# A minibinder for a phage head-tail adaptor

The target, a phage head-tail adaptor: MRLKRNRLKTYSHRSAISKKDNEGNSYIEYGLPSSFEAEVWPAGGKLQAEMYGQRVNHIQNCRINAGYEVMADEKGRVSYRIGYTTIQEGDGICVYVPGEQEPDYRIVAIRPYRYLTLEVERI

The starting binder, 64 residues long: MLSEKERKKREAIERTGKALIRVAKKFGIDFSAMEEEENFDENVVAQMFRVIKEKYQKYKKALQ

The site consists mostly of strands and their connecting loops. Target V70 and V78 offer hydrophobic side chains, with backbone groups nearby available for hydrogen bonds, while target P112, Y113 and R114 form a second patch. The binder meets this surface with two helices and the loop between them.

All structures and binding effects here are computed rather than measured, and may be mistaken. Each mutant is made by swapping binder residues in the running best, which is initially the starting binder.

## Around the target's valines

The first mutant carries F27→L in helix 1, where the phenylalanine has no lasting contact with the target. After this swap, the binder is predicted to hold on far more loosely than the running best does. It takes up no reliable position, and the contacts do not explain why.

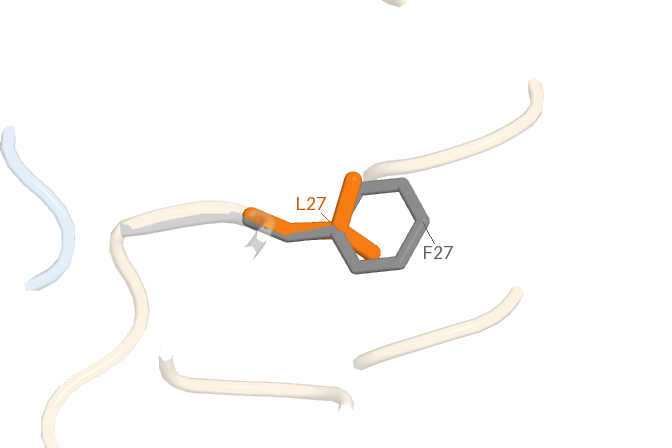
The F27→L swap, with no target residue near enough to draw; close-ups show the old side chain in gray, the new one in orange and target residues in blue. The close-ups each come from a single predicted structure, whose polar contacts are dashed; a bond that most other predictions lack is treated as absent in the text.

In helix 2, V51→L lengthens a side chain that rests against target V70. Should the binder carry this swap, its affinity is expected to fall steeply. No dependable complex emerges, which suggests that the space suits a compact valine and cannot easily take leucine's extra reach.

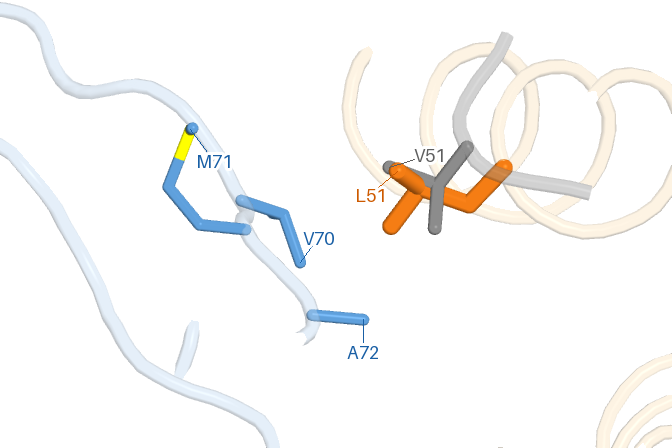
The V51→L swap beside target V70, M71 and A72.

F31→Y adds a hydroxyl to a helix 1 ring that lies against target V70 and V78. The mutant is modelled as associating much less readily than the running best. Its placement is uncertain, perhaps because a hydroxyl among valine side chains gives up water without gaining a hydrogen-bond partner.

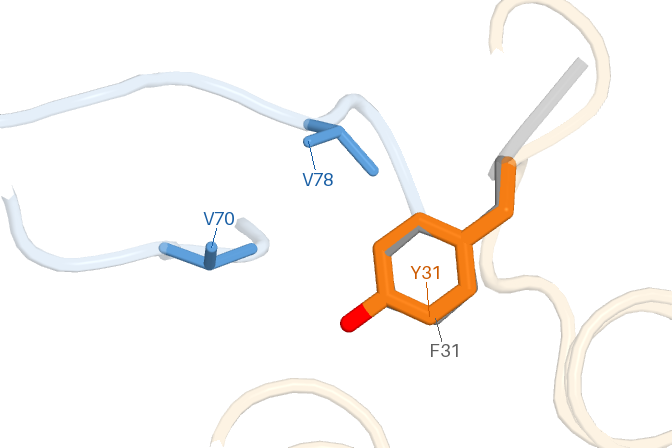
The F31→Y swap beside target V70 and V78.

The next mutant combines F31→K, at the same valine contact, with D41→E and R50→E. Loop residue D41 touches target R114, and R50 in helix 2 hydrogen-bonds to the backbone of target V70. Computationally, the mutant binds very unfavorably compared with the running best, and it has no settled position. A charge near the valines and the loss of arginine's hydrogen bond are plausible causes, but they cannot be separated.

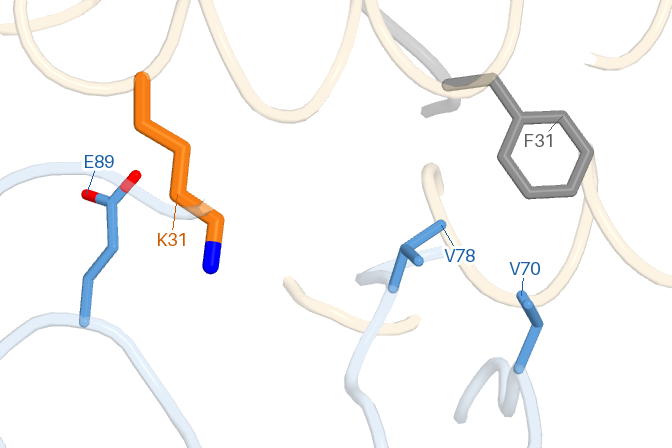
The F31→K swap with target V70, V78 and E89.

## Helix 1 and the connecting loop

D30→M replaces a helix 1 aspartate whose backbone hydrogen-bonds to that of target G76. Following this swap, predicted binding is enhanced, and the mutant becomes the running best.

M30 lies against target P112, and the binder shifts on the site. Binder A19 now meets target K75, and binder R22 meets target G76, although it also approaches the like charge of target R77. Binder F31 leaves the valines, and binder K55 loses its hydrogen bond to the backbone of target E74. A flexible, nonpolar methionine probably suits the proline ring, though the gain may belong to the new arrangement as a whole.

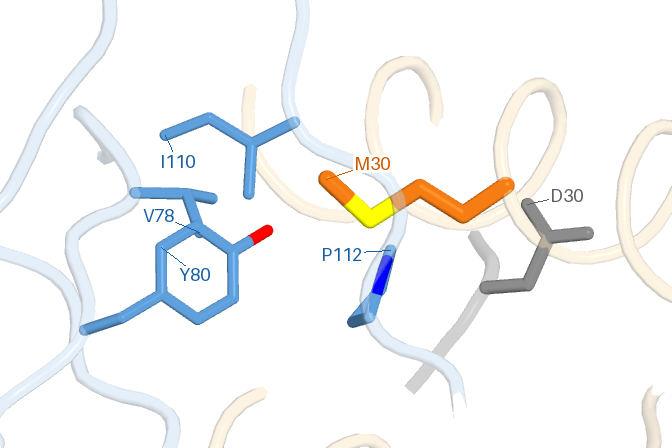
The D30→M swap with target V78, Y80, I110 and P112.

In the loop, N39→E alters a residue that leans on target Y113. Computed binding is better than that of the running best, so E39 is carried forward with M30. The glutamate keeps the tyrosine contact, while binder M48 loses touch with target P112. A longer polar side chain may sit more comfortably along the ring, but the contacts offer no clear explanation.

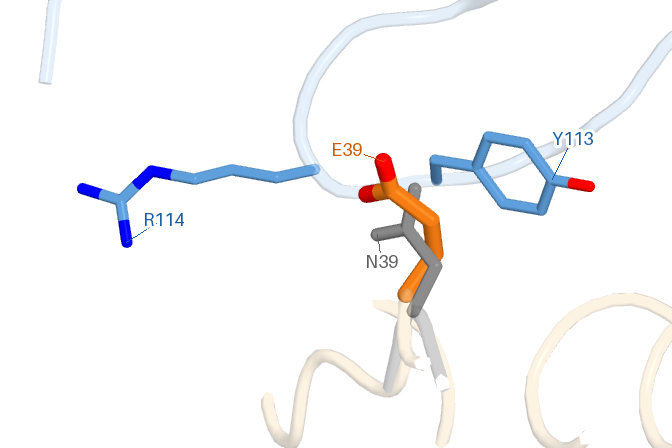
The N39→E swap beside target Y113 and R114.

V23→I enlarges a helix 1 residue that sits against target G76. The modelled binder grips the target much more loosely than the running best does, and it cannot be placed with confidence. Glycine allows a partner to come very close to the backbone, so there may be no room for another carbon.

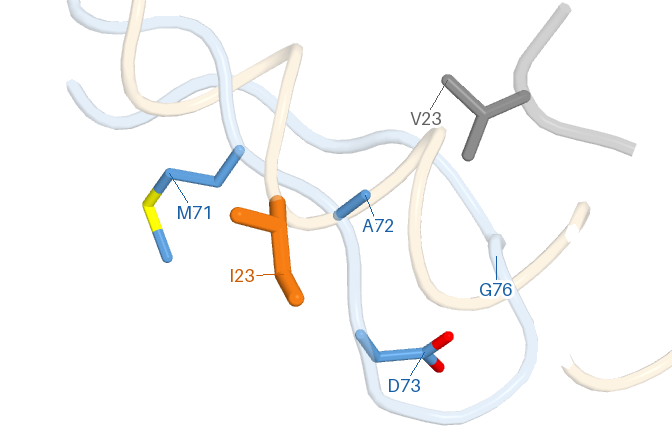
The V23→I swap with target M71, A72, D73 and G76.

F27→Y changes a ring that, in the shifted arrangement, covers target V70 and V78. With this swap, affinity is expected to drop sharply, and no convincing complex forms. As with the earlier tyrosine at binder position 31, the likely cost is a polar hydroxyl at a hydrophobic patch.

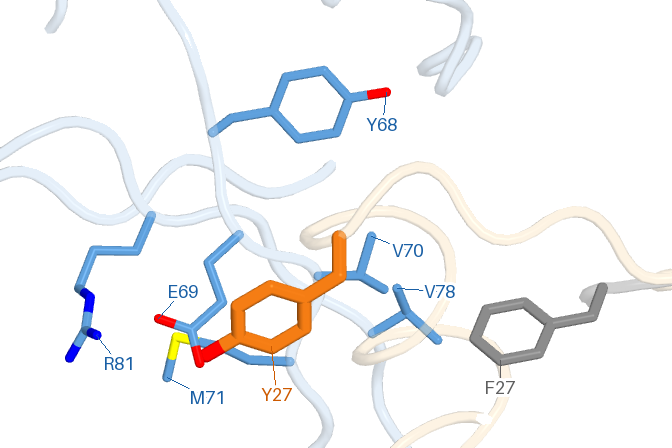
The F27→Y swap with target V70, V78 and their neighbors.

E39→W puts a large aromatic group where the loop glutamate meets target Y113. This mutant is predicted to associate far less readily than the running best. W39 reaches both target P112 and Y113, binder E37 gains a hydrogen bond to target Y113, and binder V44 meets target Y68. However, binder M34 loses its hold on target P112 and Y113. The tryptophan may displace packing that is worth more than the contacts it brings.

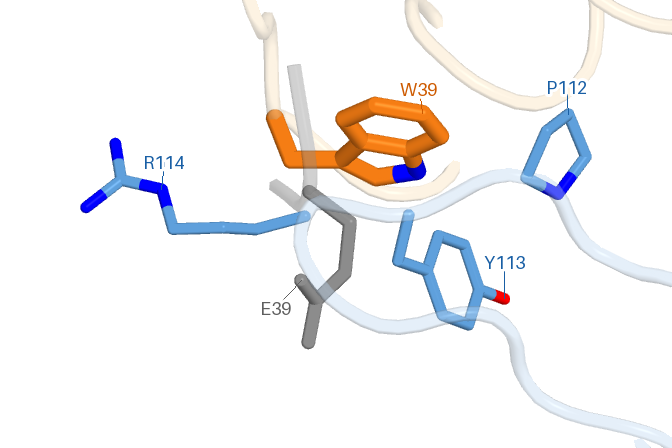
The E39→W swap with target P112, Y113 and R114.

Another mutant joins A19→G, E39→L and R50→E. A19 in helix 1 touches target K75, E39 touches target Y113, and R50 now only grazes target V70. In the computation, its binding compares very poorly with that of the running best, and its position is unresolved. Glycine may loosen the helix, or E50 may repel target E69, but no single swap can be blamed.

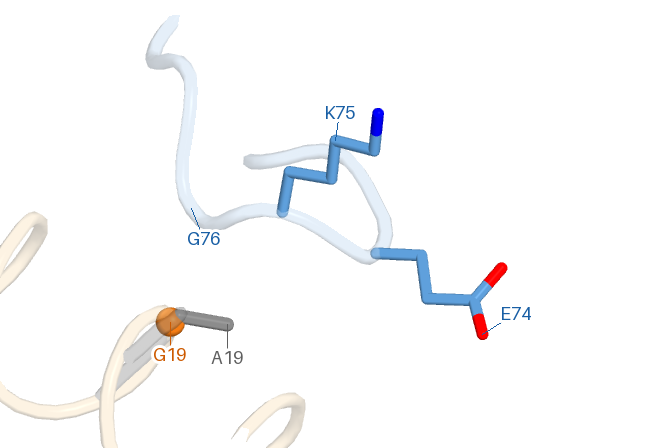
The A19→G swap beside target E74, K75 and G76.

## Along the proline and tyrosine patch

M30→H replaces the methionine lying against target R111 and P112. Following the swap, predicted binding is greatly reduced, with no trustworthy placement. Histidine is more polar and more rigid, and probably cannot mold itself to the proline as methionine does.

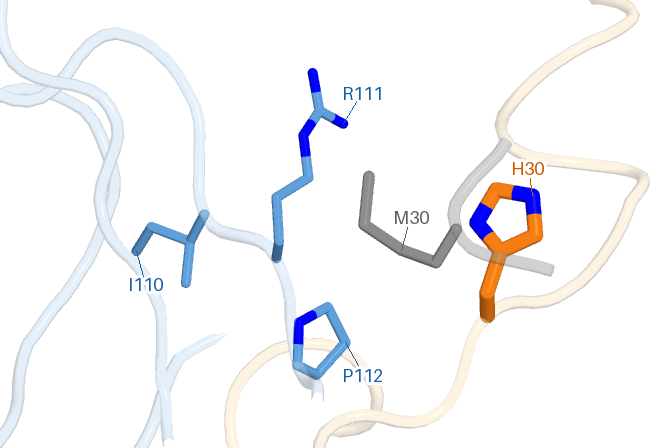
The M30→H swap with target I110, R111 and P112.

F27→Y appears next with E36→W and D41→N. F27 covers the target's valines, E36 in helix 1 brushes target L47, and D41 meets target R114. Modelled binding is far worse than that of the running best, and no clear arrangement emerges. F27→Y is damaging alone and could account for this, leaving the effects of the other swaps unknown.

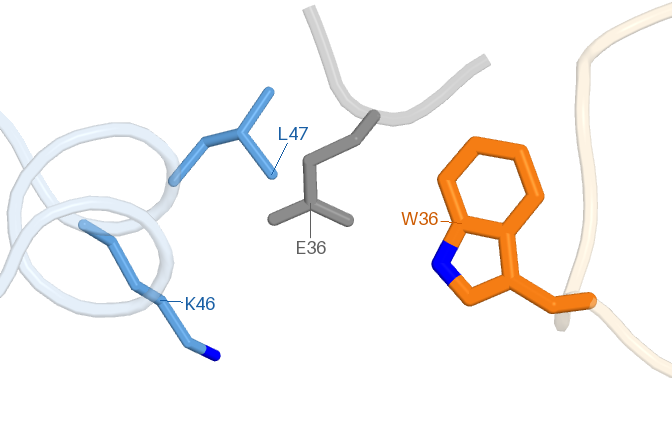
The E36→W swap beside target K46 and L47.

S32→A and A33→N in helix 1 come together with E39→Q in the loop. S32 has no persistent partner, A33 lightly touches target L47, R111 and Y113, and E39 rests on target Y113. After these swaps, the binder is predicted to hold on more tightly, and all three pass into the running best.

A32 also lacks a steady partner, N33 skims target R111 and Y113, and Q39 keeps the tyrosine contact. Binder E37 gains a hydrogen bond to target Y113, and binder M48 returns to target P112 as binder M34 leaves it. Alanine may steady the helix, or neutral glutamine may suit the ring, but the credit belongs to the set.

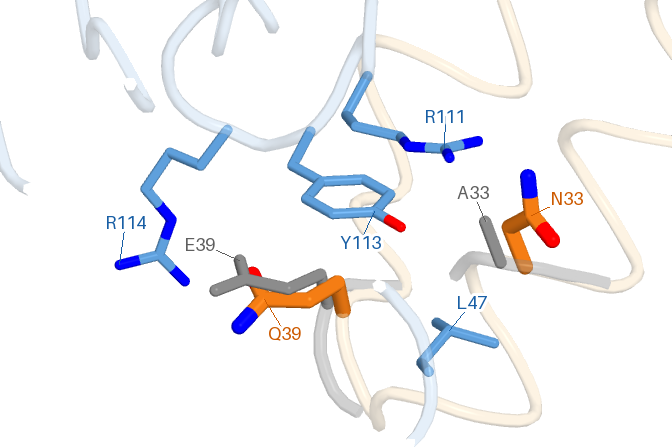
The A33→N and E39→Q swaps with target L47, R111, Y113 and R114.

M30→S shortens the side chain that contacts target P112. Should the binder carry serine here, its computed affinity falls a long way, and its position becomes uncertain. Taken with aspartate and histidine, serine suggests that this position needs nonpolar character and enough length to reach the proline.

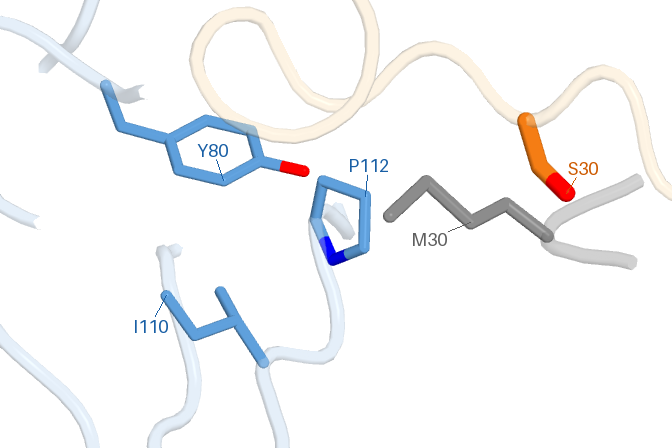
The M30→S swap with target Y80, I110 and P112.

A further mutant combines F27→L, E37→D and F40→L. F27 lies on target V70 and V78, E37 in helix 1 touches target L47 and hydrogen-bonds to target Y113, and loop residue F40 makes no regular contact. The mutant is expected to associate much less readily than the running best. L27 keeps target V78 but loses V70, D37 keeps target Y113 but loses L47, and L40 remains unengaged. Binder M34 and V51 gain contacts with target P112 and A72, respectively. The shorter side chains may cover the site less fully, although their individual effects are not isolated here.

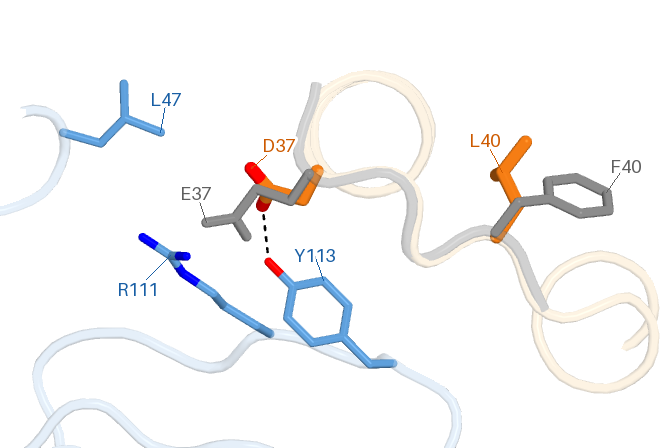
The E37→D and F40→L swaps with target L47, R111 and Y113.

## Helix 2

Q57→E adds a negative charge at a helix 2 position that has no sustained contact with the target. Predicted binding is on par with that of the running best, and the swap is not kept. E57 likewise has no steady partner, which probably explains the tolerance.

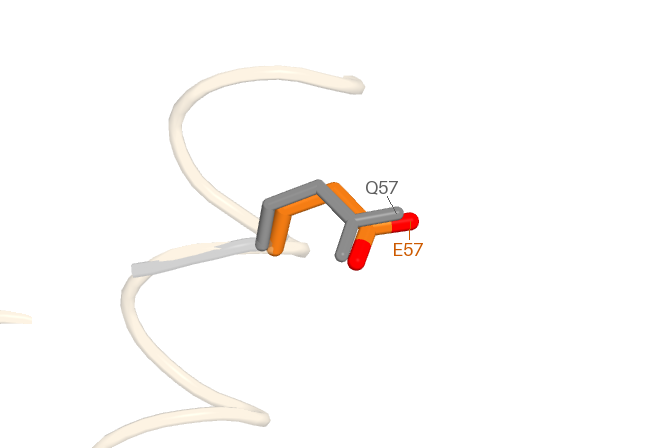
The Q57→E swap, with no target residue close enough to be shown.

## The interface as a whole

The best design overall carries D30→M, S32→A, A33→N and N39→Q, the last reached by way of glutamate. It is predicted to bind far better than the starting binder, and its interface is modelled with confidence.

Its sequence: MLSEKERKKREAIERTGKALIRVAKKFGIMFANMEEEEQFDENVVAQMFRVIKEKYQKYKKALQ

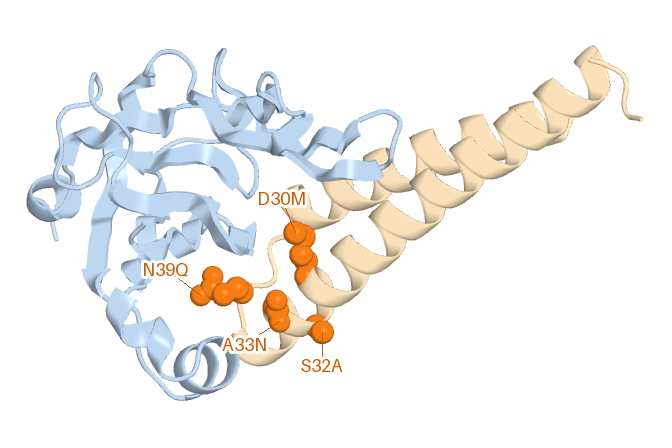
The whole final complex, with the target in pale blue, the binder in pale orange and the side chains that differ from the start as orange spheres.

The predictions favor a closely fitted hydrophobic center. Binder F27 supplies a nonpolar ring over target V70 and V78, and binder M30 extends a flexible side chain to target P112, joined by binder V44 and M48. Compact valines suit binder positions 23 and 51, against target G76 and V70, respectively.

Around this center, the favored design is largely polar. Binder E37 hydrogen-bonds to target Y113, which binder Q39 and M34 also touch. Binder K26 and R50 form salt bridges with target E89 and E69, respectively, and binder Q47, R50 and K55 hydrogen-bond to the target backbone between Y68 and D73. Most of these contacts are not tested individually.

The predictions argue against a hydroxyl on the ring facing the target's valines, larger side chains at binder positions 23 and 51, short or polar ones at 30, and tryptophan's bulk at 39, where glutamate or glutamine is favored.